# Mutating a nanobody against an ASCH domain protein

The surface this nanobody covers is a patch of beta strands bordered by an acidic, glycine-rich loop. It belongs to an ASCH domain-containing protein from Fibrobacter, and the sequence shown may be a single domain of that protein.

Target sequence: MKEILMSIHHKWAEMIYSGEKTLELRKTAPKALDGDGLKVYLYDTDLKSITGVIYVNFYHEITEITPKIVENSCVSLDEIEKYKAKGRGKLYGWEICGVDEYGPDWLYPEDLHIRRAPQSWQFVR

Starting nanobody: QVQLQESGGGLVQAGGSLRLSCAASGSISSNYWMTWYRQAPGKQREWVATMSPRGVTAYASSVEGRFTLSRDNAKNTVYLQMNSLKPEDTAVYYCNLVQSLDHYWGQGTQVTVSS

Predicted complex (target, then binder):
Amino acid sequence: MKEILMSIHHKWAEMIYSGEKTLELRKTAPKALDGDGLKVYLYDTDLKSITGVIYVNFYHEITEITPKIVENSCVSLDEIEKYKAKGRGKLYGWEICGVDEYGPDWLYPEDLHIRRAPQSWQFVR
Amino acid sequence: QVQLQESGGGLVQAGGSLRLSCAASGSISSNYWMTWYRQAPGKQREWVATMSPRGVTAYASSVEGRFTLSRDNAKNTVYLQMNSLKPEDTAVYYCNLVQSLDHYWGQGTQVTVSS
Repeated sequence: MKEILMSIHHKWAEMIYSGEKTLELRKTAPKALDGDGLKVYLYDTDLKSITGVIYVNFYHEITEITPKIVENSCVSLDEIEKYKAKGRGKLYGWEICGVDEYGPDWLYPEDLHIRRAPQSWQFVR
Repeated sequence: QVQLQESGGGLVQAGGSLRLSCAASGSISSNYWMTWYRQAPGKQREWVATMSPRGVTAYASSVEGRFTLSRDNAKNTVYLQMNSLKPEDTAVYYCNLVQSLDHYWGQGTQVTVSS
């Protein structure tokens, strides 16, 4: 699996770890998924730490915001539309099949040889 | 349509082993994801392990080194070998198959690990 470092607010990270949020919305995604998925380190921007890992099996462009997308992302239709309209870019759904929240021993970007957390996401290498 | 049937659950003493099976039938593509989840009473469902279409596996840290996924493509069946079982592994285990954005779920199989 390719490895990614992704920055996320604490509220959304908690919903991901609880299993409520199974779809993460971003303005971009990797150009190709080779069928082996992504291992994504979650950098919690409020705790300033990597608090766990998620596994993304599939990501796709969202051209129509369905009730299923609202449900799985845990983001209201109004907020999704606002996010999509920002910068007039595309919208991508990253489907989360697995979550692994760390115990008390969190990681930091330097543990992945990254100087500072990205604005959105970056490859780990 | 796809139907999933879990099997292999049961009662086992701590330190024992079980092998769960998830058999898929119906319109199965060659490109599917298979994931095991578990849920104990009063707790949220948690991820256990996943296998990609090409057989790449990932495991929750709580089970890594003890649980192993394998697949028999001829039978459209994925197996979860569970070794060194602990009481905290007690749960209903569910398999999930994803193909072409469609999710399919089994009914679950009970695993009970006595101390």

Nothing here is measured at the bench: both the structures and the effect of each mutation are computed. Residues are numbered sequentially along each chain, not by an antibody scheme.

In the starting model, nanobody W33 in CDR1 rests against target M1, D36, G37 and N57, while S52, R54 and V56 in CDR2 gather around target D36. From the framework, Y37 hydrogen-bonds to the backbone of target C97, W47 covers target Y55, G98 and V99, and S61 hydrogen-bonds to target D100. In CDR3, L101 lies against target F58 and H60.

Each trial mutates the incumbent, the best nanobody so far, and is compared with it.

## Trial 1: V56K

V56K, in CDR2, is predicted to impair binding severely. Lysine might seem a natural partner for target D36, yet it only lies against that residue, as valine did, and forms no salt bridge. The pose shifts and nanobody W33 loses target M1, suggesting that the long side chain fits poorly. Valine stays.

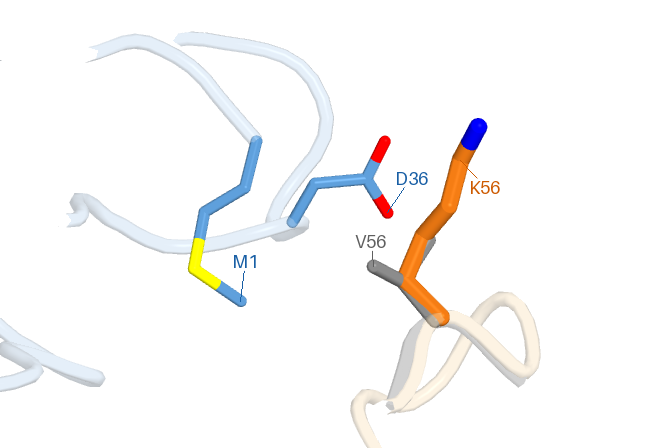
V56K beside target M1 and D36, with the old side chain in gray, the new one in orange and target residues in blue. The close-ups each come from a single predicted structure, whose polar contacts are dashed; a bond that most other predictions lack is treated as absent in the text.

## Trial 2: W33H

A large loss of binding is predicted for W33H in CDR1. Histidine keeps target N57 and reaches F58 and C97, but gives up M1 and the loop residues D36 and G37. Its small, polar ring probably cannot span loop and strand as tryptophan does, and the mutation is dropped.

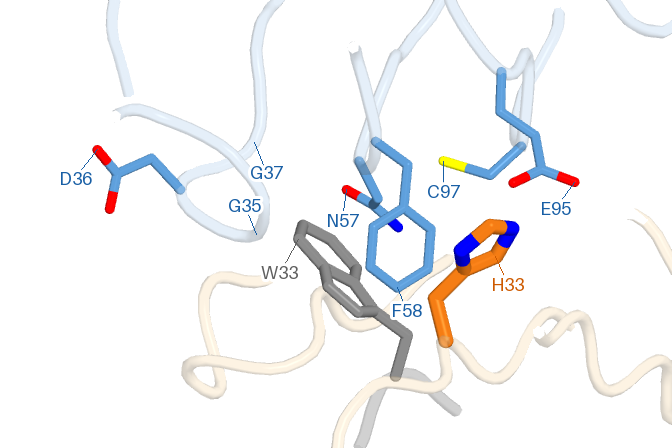
W33H with target G35, D36, G37, N57, F58, E95 and C97.

## Trial 3: W33I

W33I is predicted to weaken binding greatly. The variant cannot be placed reliably on the target, so there are no new contacts to read. Isoleucine is nonpolar but lacks a broad, flat face, which may be what the target surface around G37 and N57 needs. Tryptophan remains.

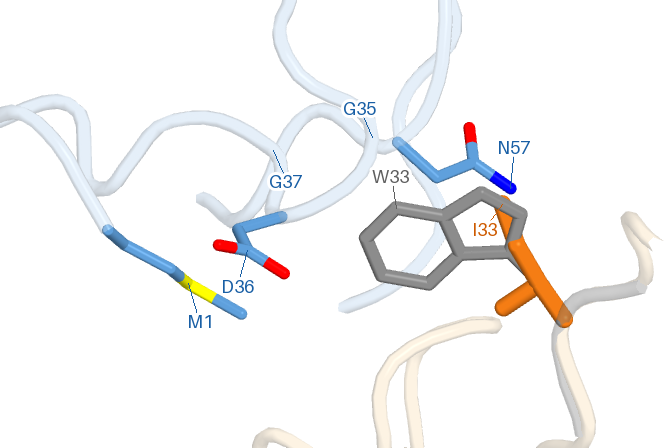
W33I laid onto the incumbent's pose, near target M1, G35, D36, G37 and N57.

## Trial 4: S100G

Predicted binding is essentially unchanged by S100G in CDR3. Serine has no consistent contact with the target, and glycine only grazes target F58. Little seems to depend on this side chain in the present pose, and the incumbent stands.

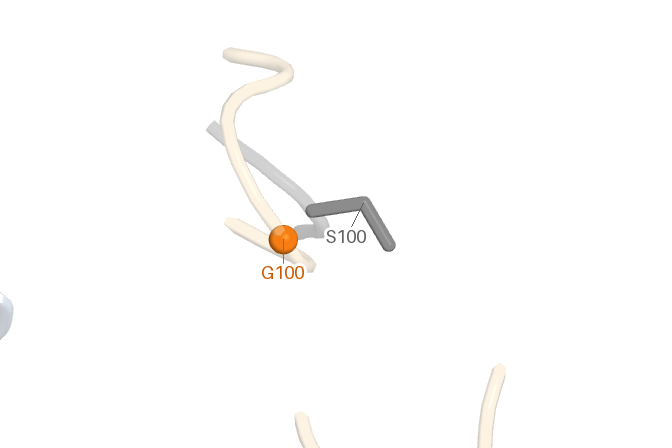
S100G, with no target residue close enough to be drawn.

## Trial 5: T35F/L101W

Together, T35F in CDR1 and L101W in CDR3 are predicted to impair binding heavily. Before the change, threonine brushes target C97 and leucine meets target F58 and H60; afterward, no dependable pose emerges. Either large ring could crowd the interface, but their effects cannot be separated. Neither is kept.

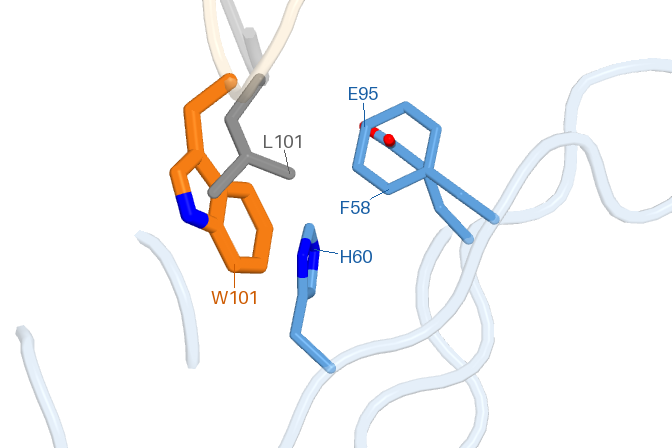
L101W with target F58, H60 and E95.

## Trial 6: V56G/L101P

The pair V56G/L101P is predicted to reduce binding sharply, and the model finds no convincing placement. Glycine removes the side chain that lay against target D36 and may loosen CDR2. Proline replaces the leucine at target F58 and H60 and constrains the CDR3 backbone. This trial alone cannot say which matters, and the pair is discarded.

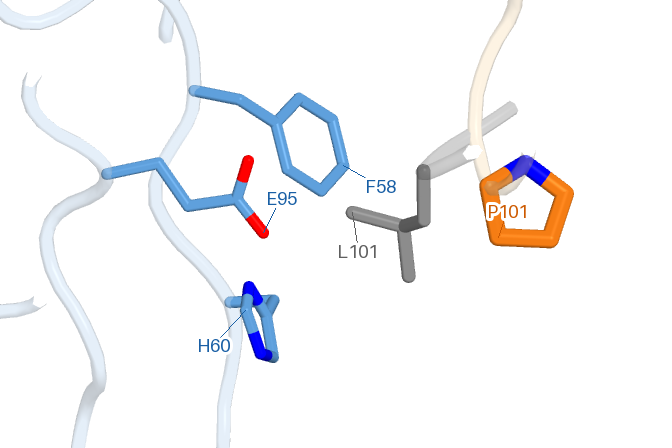
L101P laid onto the incumbent's pose, near target F58, H60 and E95.

## Trial 7: T35V/V56T

T35V/V56T is predicted to impair binding. Locally, both look reasonable: valine sits more firmly against target C97, and the new threonine hydrogen-bonds to target D36. Elsewhere, nanobody W33 gains target C97 but loses M1, R54 gains side-on contact with target D34, and L101 loses target F58. The hydrogen bond to the C97 backbone passes from nanobody Y37 to T50.

The rearrangement may cost more than the new contacts return, though neither mutation can be singled out. The incumbent holds.

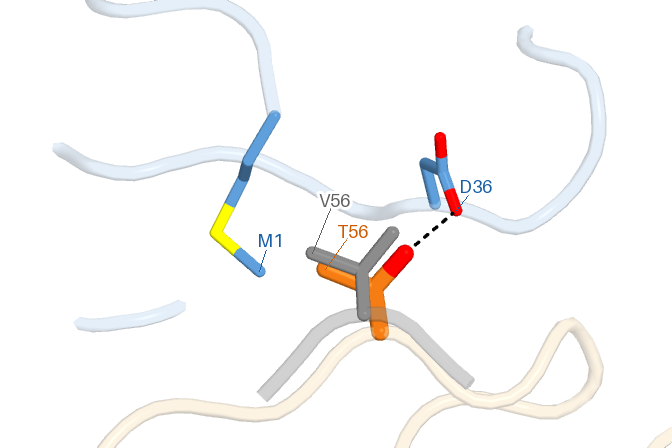
V56T with target M1 and D36.

## Trial 8: R54K/V56L

With R54K/V56L, both in CDR2, predicted binding falls steeply. Lysine preserves arginine's hydrogen bond to the backbone of target D34 but no longer lies against D36. Leucine touches D36 as valine did, while nanobody T50 loses target C97. The missing flat guanidinium group, the extra bulk at position 56, or both could be responsible. The pair is set aside.

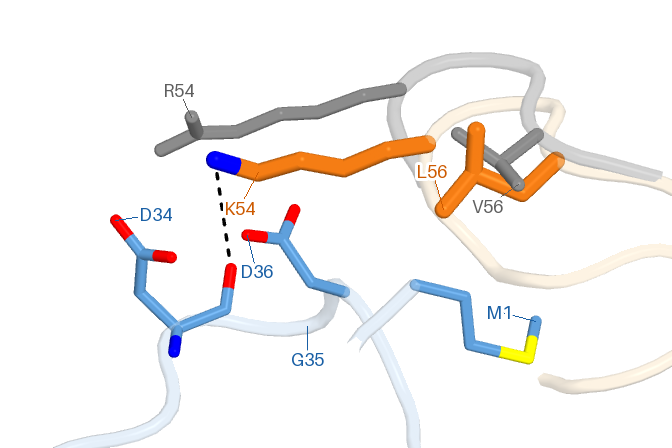
R54K/V56L with target M1, D34, G35 and D36.

## Trial 9: S52R

S52R, in CDR2, is predicted to impair binding drastically. Serine sits close against target D36 and hydrogen-bonds to it, whereas the arginine variant has no trustworthy pose. A complementary charge presumably cannot help if the side chain is too long for the space, so serine is retained.

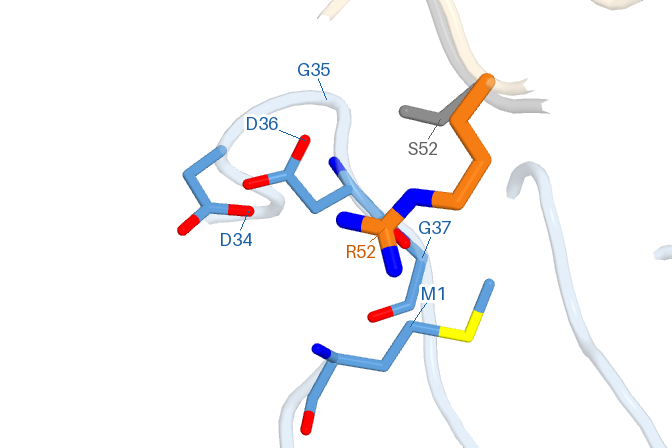
S52R laid onto the incumbent's pose, near target M1, D34, G35, D36 and G37.

## Trial 10: V98Y

V98Y, in CDR3, leaves predicted binding about where it was. Valine only skims target N57, while tyrosine hydrogen-bonds to it and lies against both N57 and C97. However, the nanobody adopts a different pose, so these contacts are not simple additions to the old interface. The incumbent is unchanged.

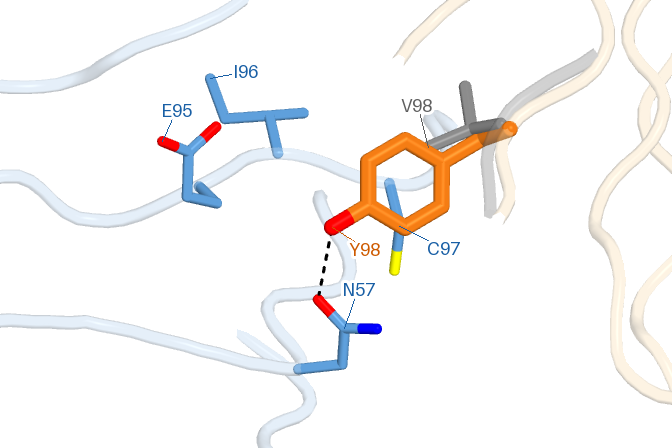
V98Y with target N57, E95, I96 and C97, the old nanobody laid onto the new pose.

## Trial 11: S52N/Y59F

Weaker binding is predicted for S52N/Y59F in CDR2. Asparagine abandons serine's hydrogen bond to target D36, bonding instead to the backbone of G35 and touching N57. Phenylalanine loses tyrosine's faint contact with target D100.

The pose shifts: nanobody W33 leaves target M1, D36 and G37 for E95 and C97, and nanobody T50 bonds to the C97 backbone. A looser hold on the acidic loop is a plausible cause, although neither mutation is isolated. Both are dropped.

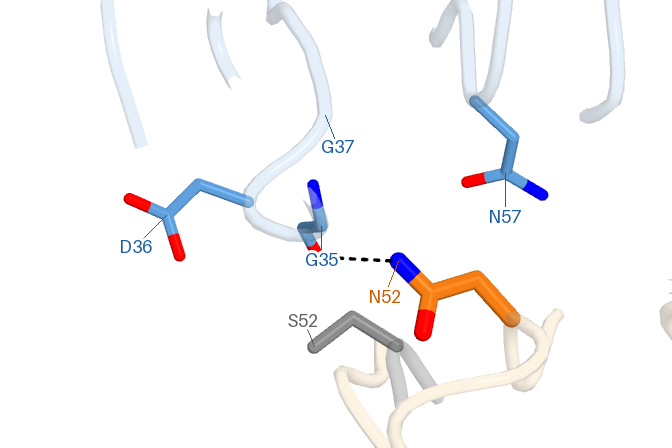
S52N with target G35, D36, G37 and N57.

## Trial 12: L101P

On its own, L101P is predicted to improve binding. Proline gives up leucine's contacts with target F58 and H60 and makes no steady ones itself, but nanobody W33 and S100 now both reach F58. The benefit therefore seems indirect, perhaps from a CDR3 shape that lets other residues settle closer.

This also suggests that the loss in trial 6 came from V56G, alone or in combination with proline. The L101P variant becomes the incumbent.

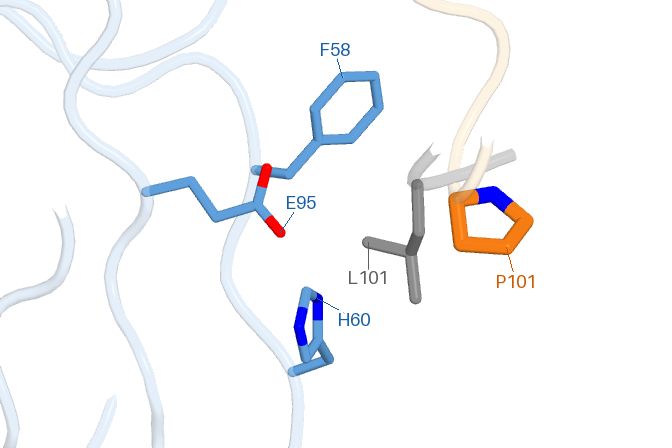
L101P with target F58, H60 and E95.

## Trial 13: V56S/V98N

Added to the proline variant, V56S/V98N is predicted to strengthen binding. Serine replaces valine's nonpolar contact with a hydrogen bond to target D36. At position 98, where valine now rests against target F58, asparagine keeps that contact and adds a hydrogen bond to target E95.

Each offers a compact, neutral donor to a carboxylate, but the credit cannot be divided. Threonine also bonded to D36 in trial 7, so that bond alone does not guarantee a gain. Both mutations are carried forward.

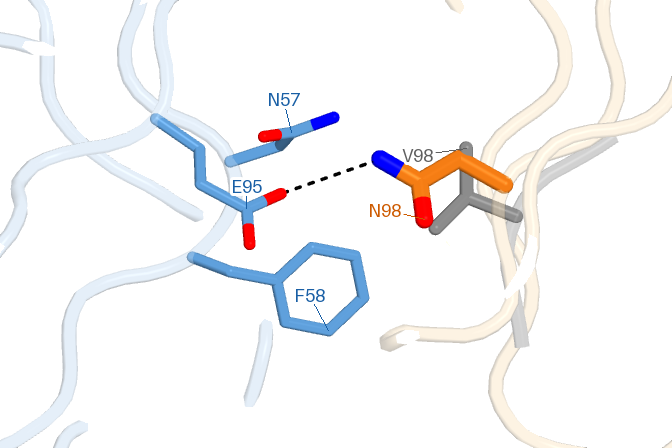
V98N with target N57, F58 and E95.

## Trial 14: W33F

Predicted binding improves with W33F. Phenylalanine keeps tryptophan's contacts with target D36, G37, N57 and F58 and lets go of M1, while nanobody W47 loses target V99. These contacts do not explain the gain. Perhaps the smaller ring fits more easily while retaining the flat, nonpolar face that histidine and isoleucine do not offer. This variant is the new incumbent.

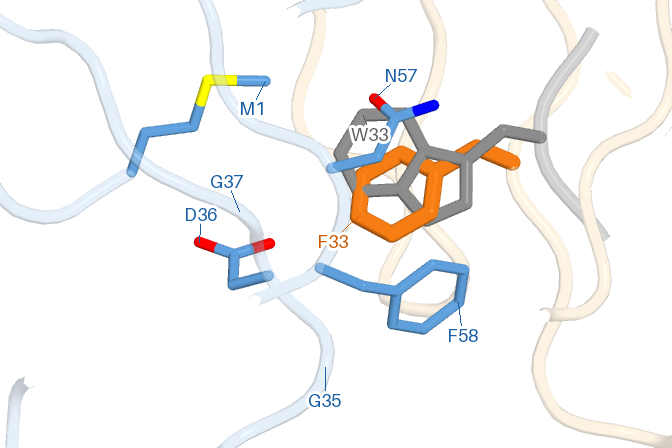
W33F with target M1, G35, D36, G37, N57 and F58.

## Trial 15: N98D

N98D is predicted to impair binding profoundly, leaving no reliable pose. Asparagine lies against target F58 and hydrogen-bonds to E95. Aspartate has nearly the same shape but replaces the donor with a negative charge, which probably repels that glutamate. Asparagine stays.

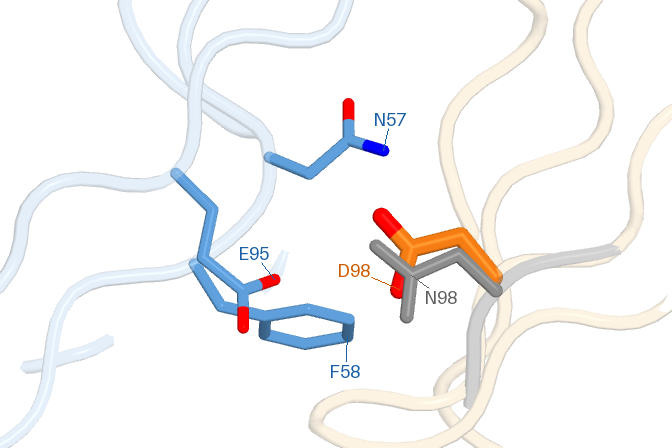
N98D laid onto the incumbent's pose, near target N57, F58 and E95.

## Trial 16: F33R

For F33R, the prediction is much weaker binding, with an uncertain placement. Arginine apparently cannot stand in for the ring that spans target D36, G37, N57 and F58, despite the acidic residues nearby. Its flexibility and the cost of burying a charge may both contribute. Phenylalanine is kept.

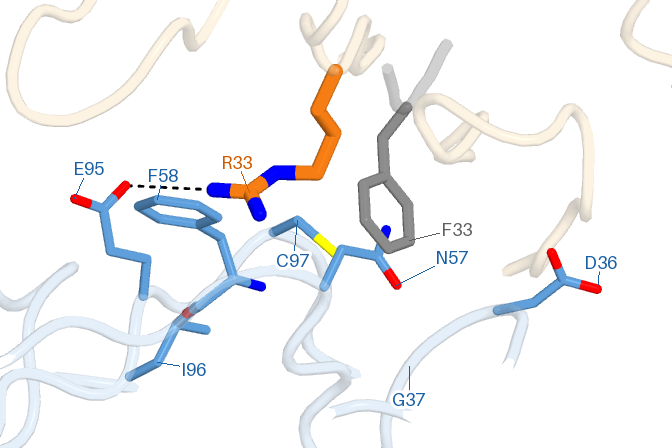
F33R with target D36, G37, N57, F58, E95, I96 and C97.

## Trial 17: N98Q

Lengthening the amide with N98Q is predicted to impair binding markedly. Glutamine keeps the contact with target F58 and the hydrogen bond to E95, and even adds a bond to N57, while nanobody T50 loses target C97. The contacts hardly account for so large a drop, though the extra methylene may nudge the nanobody out of its best fit. The mutation is rejected.

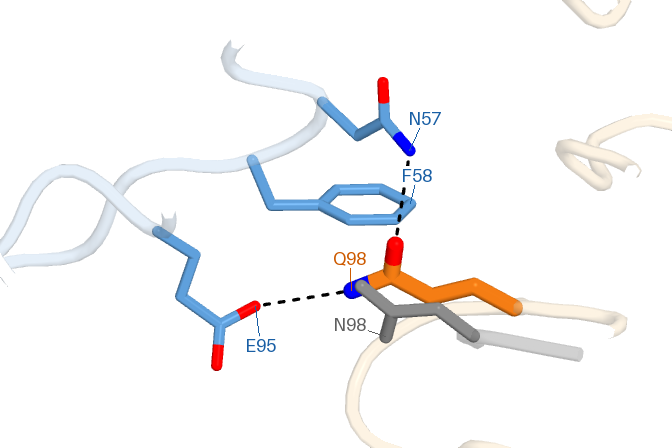
N98Q with target N57, F58 and E95.

## The resulting design

The best design overall carries W33F/V56S/V98N/L101P. It is predicted to bind far better than the starting nanobody, and its interface is modelled with confidence.

Final nanobody: QVQLQESGGGLVQAGGSLRLSCAASGSISSNYFMTWYRQAPGKQREWVATMSPRGSTAYASSVEGRFTLSRDNAKNTVYLQMNSLKPEDTAVYYCNLNQSPDHYWGQGTQVTVSS

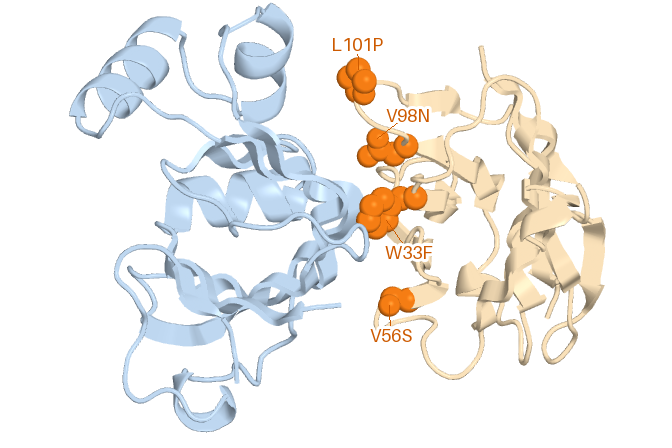
The whole final complex, with the target in pale blue, the nanobody in pale orange and the side chains that differ from the start as orange spheres.

## What this target wants from a binder

At the acidic loop, the predictions favor small hydroxyl side chains: nanobody S52 and S56 both hydrogen-bond to target D36, with R54 lying alongside target D34 and D36. Between that loop and target N57 and F58, they favor a flat, nonpolar ring at nanobody position 33, with phenylalanine ahead of tryptophan.

In CDR3, the favored arrangement is a short, neutral amide at position 98, touching target F58 and bonding to E95, with proline at 101 apparently helping through loop shape. Nanobody Y37, W47 and S61 hold the strands at target C97, Y55 and G98, and D100, respectively, although no trial tests them.

The predictions argue against long, positively charged side chains at nanobody positions 33, 52 and 56, however acidic the target looks. They also disfavor histidine or isoleucine at 33, aspartate or glutamine at 98, and probably glycine at 56. On this surface, they reward a close fit of size and shape more consistently than added charge or extra contacts.